The surface this binder covers is a stretch of beta strands bordered by loops and a short helical segment, with a mix of nonpolar side chains, charged groups and exposed backbone. It belongs to a Sin1 middle CRIM domain-containing protein from Digenea, and the sequence here may be just one domain of it.

Target sequence: MDIIINIPVTLIRSFEFRTTCYLILPHISPNATISELFDQIERAIHGSSAVPPAFKNFTFDALKIRHQAHKAKSGDLLIDLKTEPVQRSNQTLSSLGIVNESEIAVFNLADYIAQRENPKFLW

The binder is an 80-residue minibinder that meets this surface mainly through helices 1 and 4.

Starting design: SRGGMSRKEQQDFELEIVQTQFEALAKILPGKTPADIFAMNEDQIDEALDKTGLSKAEKRMVKRQIRATQELLRALDAAQ

The predicted pose of the binder on its target:
Amino acid sequence: MDIIINIPVTLIRSFEFRTTCYLILPHISPNATISELFDQIERAIHGSSAVPPAFKNFTFDALKIRHQAHKAKSGDLLIDLKTEPVQRSNQTLSSLGIVNESEIAVFNLADYIAQRENPKFLW
Amino acid sequence: SRGGMSRKEQQDFELEIVQTQFEALAKILPGKTPADIFAMNEDQIDEALDKTGLSKAEKRMVKRQIRATQELLRALDAAQ
Repeated sequence: MDIIINIPVTLIRSFEFRTTCYLILPHISPNATISELFDQIERAIHGSSAVPPAFKNFTFDALKIRHQAHKAKSGDLLIDLKTEPVQRSNQTLSSLGIVNESEIAVFNLADYIAQRENPKFLW
Repeated sequence: SRGGMSRKEQQDFELEIVQTQFEALAKILPGKTPADIFAMNEDQIDEALDKTGLSKAEKRMVKRQIRATQELLRALDAAQ
């Protein structure tokens, strides 16, 4: 008996240029680990002809849970800059409060840190 | 520029990404071409999204993608 959720994902290749790509991860178990989630993201990126090649040759190693739809304010990453991004681990999606239709942003950790230190590039 | 690219090379790289993104968006939005999507205002974007089977959260994300892609293309065109 498996509960299955869908996870909307925004891939952020560049905070500076706001270069993003939208995709949905279907049929995800909330008991999956964050490491397994990253594996699914990589598989979706490489398996999709809709994802530009530039996203297939890039390291996505961190994510942030943006919020459930009713908690969304401006949708702005600046609201989330006070929390640490999530990296690969054995924590489960459910343990981090990821539920059906939870929006996540997925990006390069080093790029995120650089953006946080230079807030001129608002999201 | 990062990674050894010149500014022009980076702008050309971003333009290719933007064009690919408009083509992908055209597959999501019934009856819209890439040129249509570039030209849409906020109300037209909302109307186009209402014709999809996307959830409210998905519509919000796709709308964000459309606006970001439009803005980037405008910025790249202005740099010509």

All structures and outcomes here are computed predictions, not measurements, and real binding may differ. Each mutant is made from and compared with the incumbent, the best design so far, which at first is the starting design.

## Q65H

Problem: Binder Q65, on helix 4, hydrogen bonds to the backbone of target T20 and C21 and rests against C21. Would Q65H be a predicted gain or loss for binding?

Solution: A loss. The model cannot place this mutant reliably. Histidine can also form hydrogen bonds, but its rigid ring probably cannot reproduce the reach and geometry of the glutamine amide.

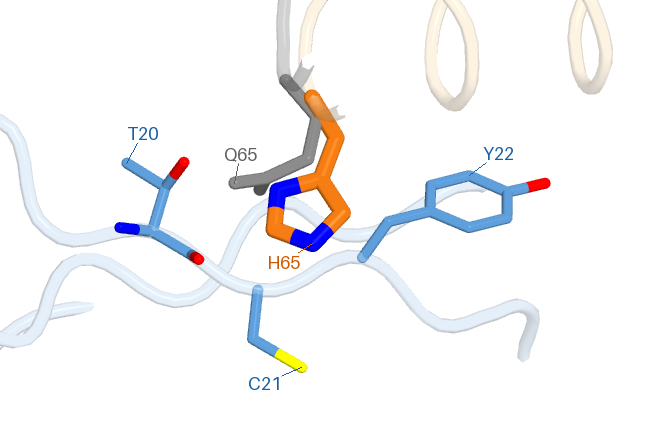
Q65H, with the old side chain in gray, the new one in orange, and target T20, C21 and Y22 in blue. Dashes in these pictures mark polar contacts in a single prediction; the description keeps to bonds found in a majority of the models.

## M61E

Problem: Binder M61, on helix 4, lies against target P8, V9, T10, Y22 and E103. What is the expected affinity change for M61E?

Solution: A large decrease. No dependable binding arrangement emerges. The likely cost is burying a negative charge in a largely nonpolar patch, next to the already negative target E103.

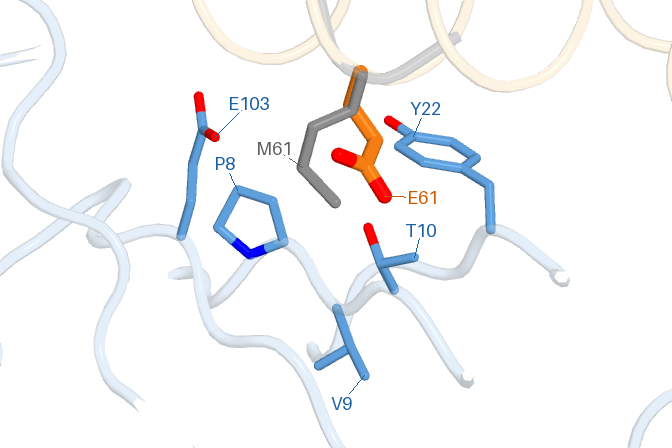
M61E laid onto the incumbent's pose, with target P8, V9, T10, Y22 and E103.

## I17Y

Problem: Binder I17, on helix 1, nestles among target T19, P52 and A54. Is the I17Y mutant predicted to bind less well than the incumbent?

Solution: Yes, less well. Its placement is uncertain, so no new contacts can be trusted. The space between the target's strand and short helix may be too tight for a tyrosine ring.

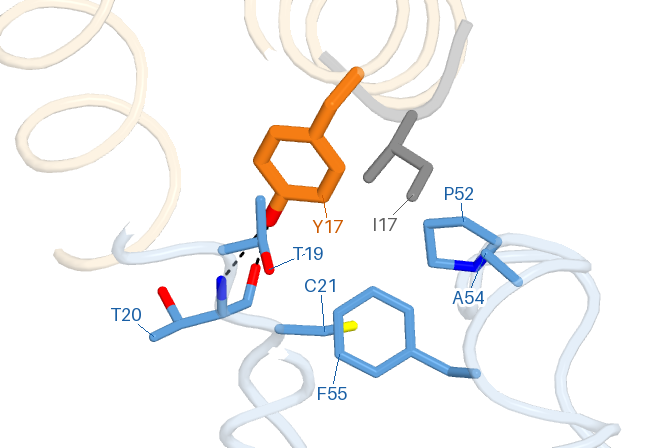
I17Y among target T19, T20, C21, P52, A54 and F55.

## R64K

Problem: Binder R64, on helix 4, forms a salt bridge with target E103 but sits near the positive target R66. If the R64K mutant were made, would it be expected to lose grip?

Solution: No, its predicted grip would tighten, and R64K is carried forward. K64 keeps the salt bridge and leans on target Y22, which binder V62 no longer touches. Binder R60 gains a salt bridge with target E101, binder M61 reaches target I24, and binder L76 meets target F17. The slimmer lysine may let helix 4 settle more favorably while preserving the charge pairing.

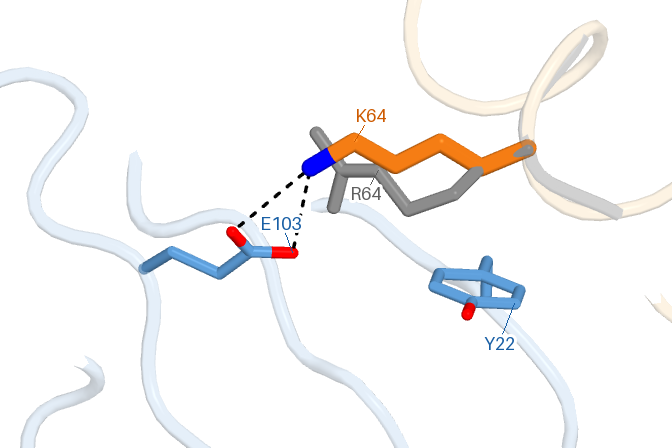
R64K with target Y22 and E103, the old binder laid onto the new pose.

## I17M

Problem: Binder I17 offers a branched side chain from helix 1 to the patch around target T19, P52 and A54. In the model, would I17M be a gain or a loss for binding?

Solution: A large loss. The mutant finds no convincing position on the target. Methionine is nonpolar too, so this result and the tyrosine one suggest that isoleucine's compact shape matters.

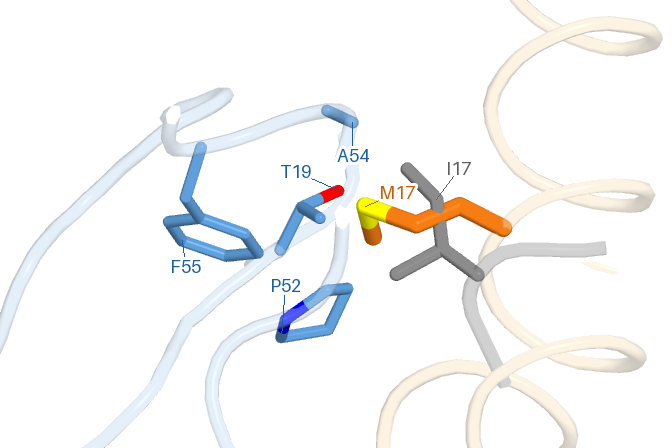
I17M beside target T19, P52, A54 and F55.

## E58F

Problem: Binder E58, on helix 4, only grazes target I24. What affinity change is expected for E58F?

Solution: A large decrease. The modelled complex becomes unreliable, which one light contact does not explain. Perhaps the ring crowds the interface, or the glutamate helps stabilize its own helix.

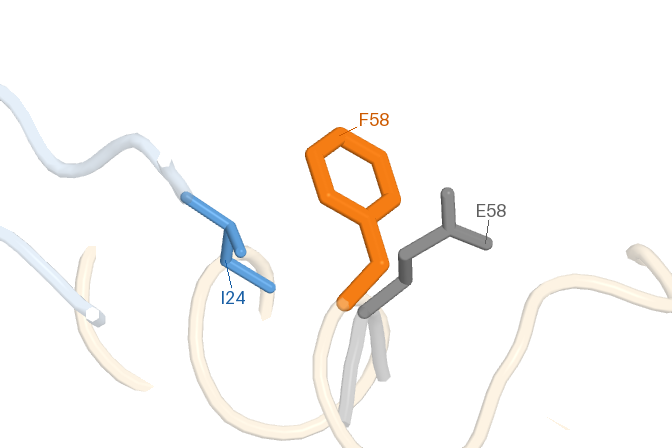
E58F laid onto the incumbent's pose, near target I24.

## M61F

Problem: In the incumbent, binder M61 fills the space between target P8, Y22 and I24. Does the M61F mutant bind less well in the prediction?

Solution: Yes, far less well. The model no longer docks the binder with confidence. Phenylalanine keeps the position nonpolar, but a broad, stiff ring probably cannot follow a contour that flexible methionine can.

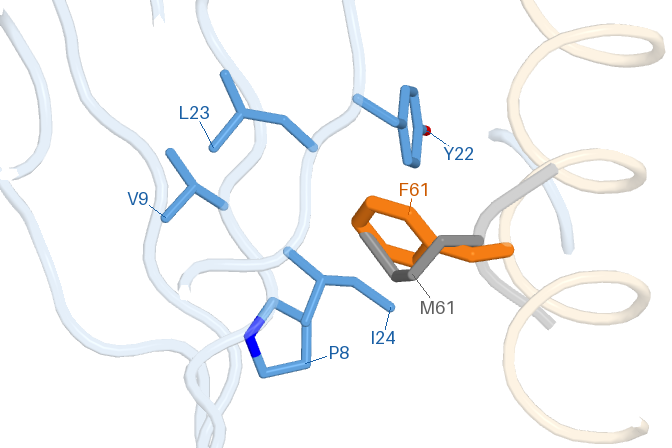
M61F facing target P8, V9, Y22, L23 and I24.

## M61L

Problem: Leucine is close in size to binder M61, which touches target P8, Y22 and I24. Would the M61L mutant be expected to lose grip on the target?

Solution: Yes, its modelled grip would loosen. L61 contacts target Y22, L23 and I24 but misses P8. It fares less badly than glutamate or phenylalanine, and together the three suggest a preference for a long, unbranched, nonpolar side chain.

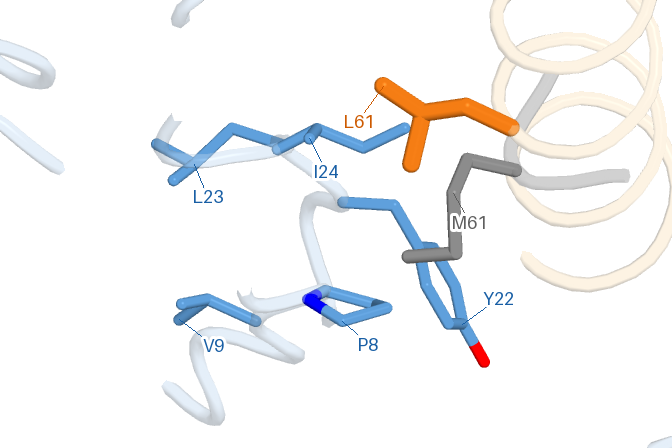
M61L facing target P8, V9, Y22, L23 and I24.

## L72Y

Problem: Binder L72, farther along helix 4, rests on target F17 and T19. Would L72Y be a gain or a loss for computed binding?

Solution: A large loss. There is no trustworthy pose to inspect, but the longer ring and its polar hydroxyl may fit poorly where the target's loop meets its strand.

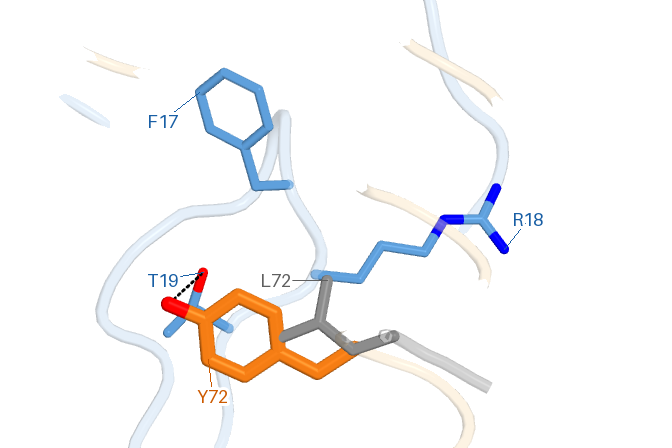
L72Y next to target F17, R18 and T19.

## S1V

Problem: Binder S1, in the loop that begins the chain, brushes target E16. What is the expected affinity change for S1V?

Solution: A decrease. V1 makes no lasting contact with the target. Serine made very little, so the contacts leave this result unexplained.

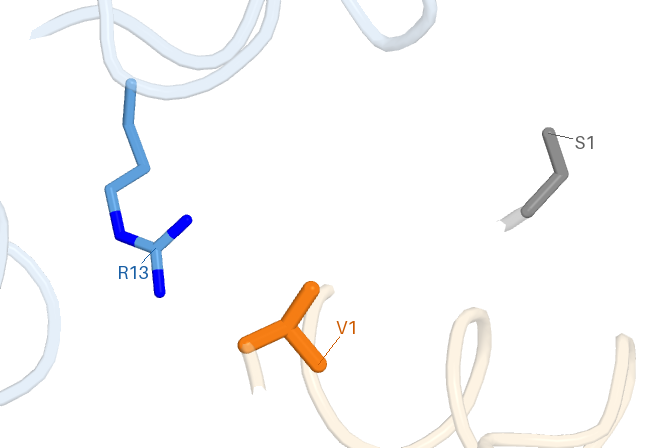
S1V with target R13, the old binder laid onto the new pose.

## A57K

Problem: Binder A57, on helix 4, just reaches target I24 and E101. Is the A57K mutant predicted to bind less well than the incumbent?

Solution: Yes, far less well. K57 does form a salt bridge with target E101, so the new contact does not account for the drop. Possibly the added charge competes with binder R60 for that partner, or sits badly beside nonpolar target I24.

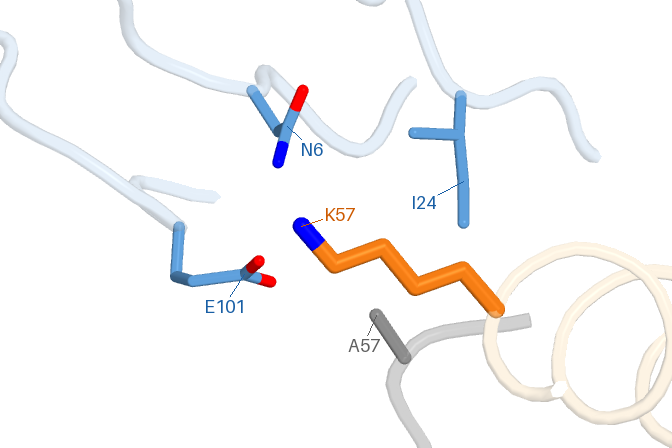
A57K near target N6, I24 and E101.

## L76A

Problem: Binder L76, late in helix 4, lies against target F17. If the L76A mutant were made, would its predicted grip weaken?

Solution: Yes, it would loosen. A76 has no consistent target contact. Binder E14 gains a salt bridge with target R13, binder I17 also touches that arginine, and binder L72 meets target R18, but binder E14 and L72 stop pressing against target T19. The new contacts apparently do not repay the lost packing.

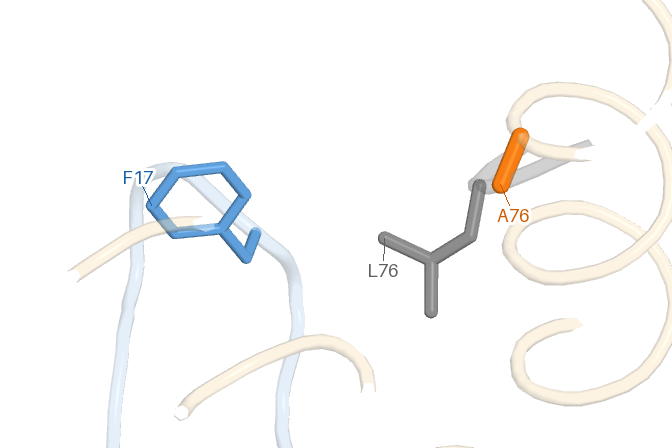
L76A opposite target F17.

## Q65V

Problem: Binder Q65 now hydrogen bonds to the backbone of target T20 and Y22 and rests against Y22. Would Q65V be a predicted gain or loss for binding?

Solution: A large loss. The binder's position becomes doubtful. Valine's short side chain cannot hydrogen bond, which probably leaves the target's strand without a partner. Like the histidine result, this points to a need for glutamine's amide.

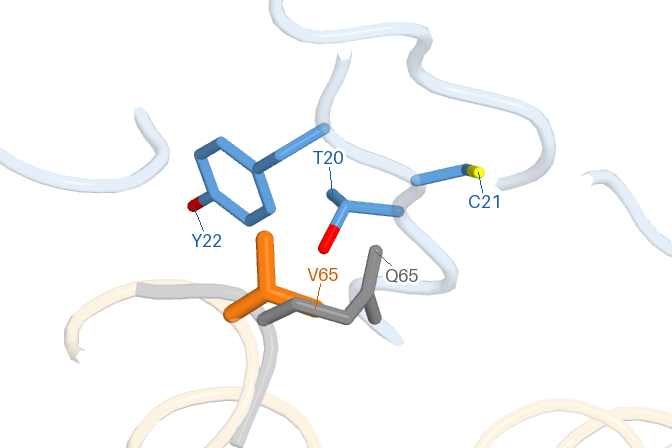
Q65V laid onto the incumbent's pose, with target T20, C21 and Y22.

## E14I

Problem: Binder E14, on helix 1, touches target F17 and T19 and hydrogen bonds to T19. What affinity change is expected for E14I?

Solution: A large increase, and E14I joins R64K in the incumbent. The pose shifts, with I14 lying against target F17 and W123. Binder F13 gains contact with target F17, and binder I17 with target F55. Binder L72 and L76 let go of target F17, and binder R7 loses its salt bridge with target E16. Replacing a charge with a nonpolar group beside two aromatic rings probably outweighs these losses and the missing hydrogen bond.

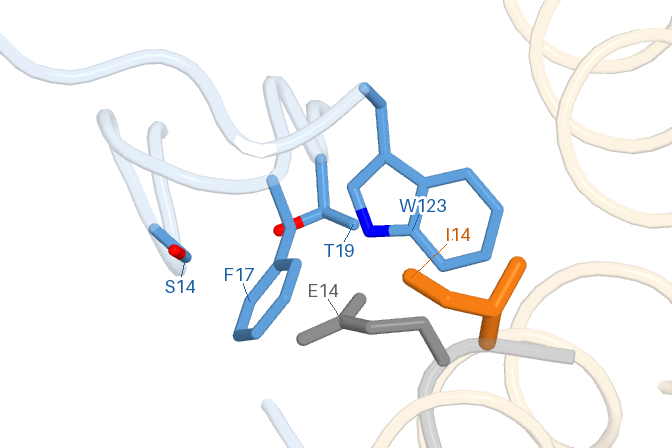
E14I among target S14, F17, T19 and W123.

## A57L

Problem: The small binder A57, on helix 4, makes only glancing contact with target I24 and E101. Does the A57L mutant bind less well than the incumbent in the model?

Solution: No, it is predicted to bind better, and A57L is kept. L57 sits against target P8, I24 and E101, while binder R60 loses its salt bridge with target E101. Leucine likely extends the nonpolar contact beside binder M61. Lysine's result in an earlier incumbent suggests that added length alone is not enough.

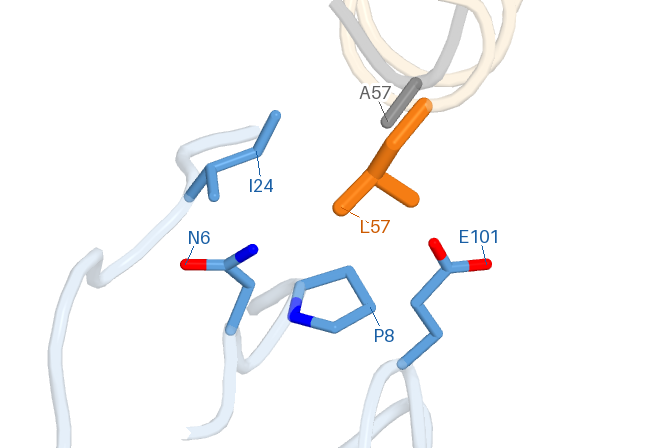
A57L near target N6, P8, I24 and E101.

## L73Q

Problem: Binder L73, on helix 4, has no persistent contact with the target. If the L73Q mutant were made, would it be expected to lose grip?

Solution: No, its predicted grip stays about the same, and the incumbent is unchanged. Q73 does not engage the target either, which probably explains why the change in polarity matters so little.

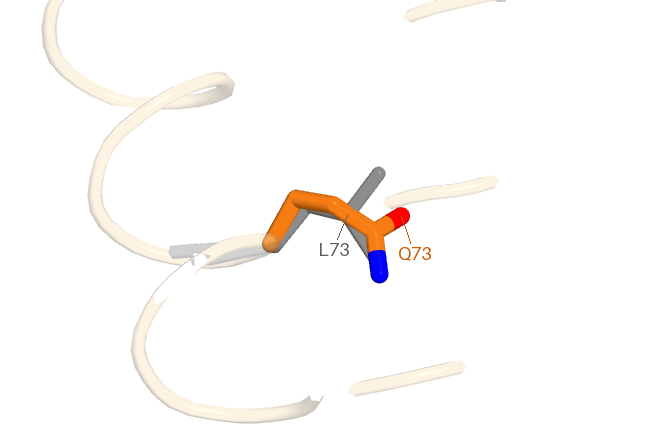
L73Q, with no target residue close enough to be drawn.

## What this target wants from a binder

The best design overall is R64K+E14I+A57L. It is predicted to bind far better than the starting design, and its interface is modelled with confidence.

Final design: SRGGMSRKEQQDFILEIVQTQFEALAKILPGKTPADIFAMNEDQIDEALDKTGLSKLEKRMVKKQIRATQELLRALDAAQ

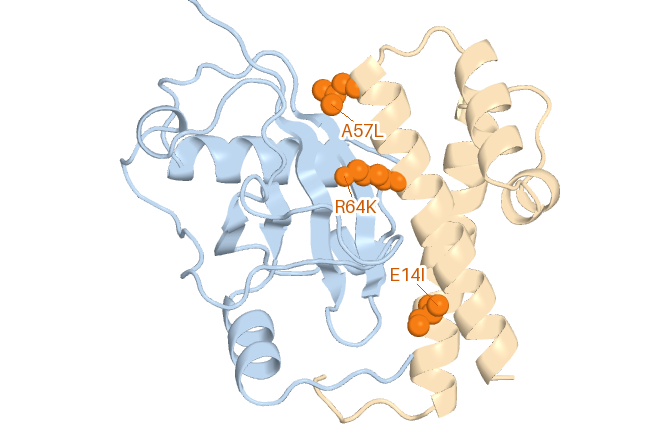
The whole final complex, with the target in pale blue, the binder in pale orange, and side chains that differ from the start as orange spheres.

On binder helix 1, the predictions favor compact, branched, nonpolar side chains at positions 14 and 17. Binder I14 meets target F17 and W123, while binder I17 fits among target T19, P52, A54 and F55. Binder F13 adds packing and binder Q21 hydrogen bonds to the backbone of target T20, though no mutant tests either.

On binder helix 4, they favor leucine at 57 and flexible methionine at 61, together covering target P8, Y22 and I24, and glutamine at 65 to bond with the strand's backbone. Binder R60 and K64 pair with target E103. Lysine is preferred to arginine at 64, but it too lies near target R66 in the final complex, so relief of repulsion is a doubtful explanation. Leucines at 72 and 76 are favored over the one replacement tried for each before the pose shifts, and they end up against target T19 and W123, respectively.

The predictions argue against glutamate at binder position 14 or 61, lysine at 57, and aromatic rings at 17, 58, 61 or 72. They also disfavor trimming 76 to alanine, replacing the amide at 65, and even mild swaps such as I17M and M61L. In the model, this surface rewards nonpolar side chains of the right shape, held alongside well-placed hydrogen bonds to its backbone.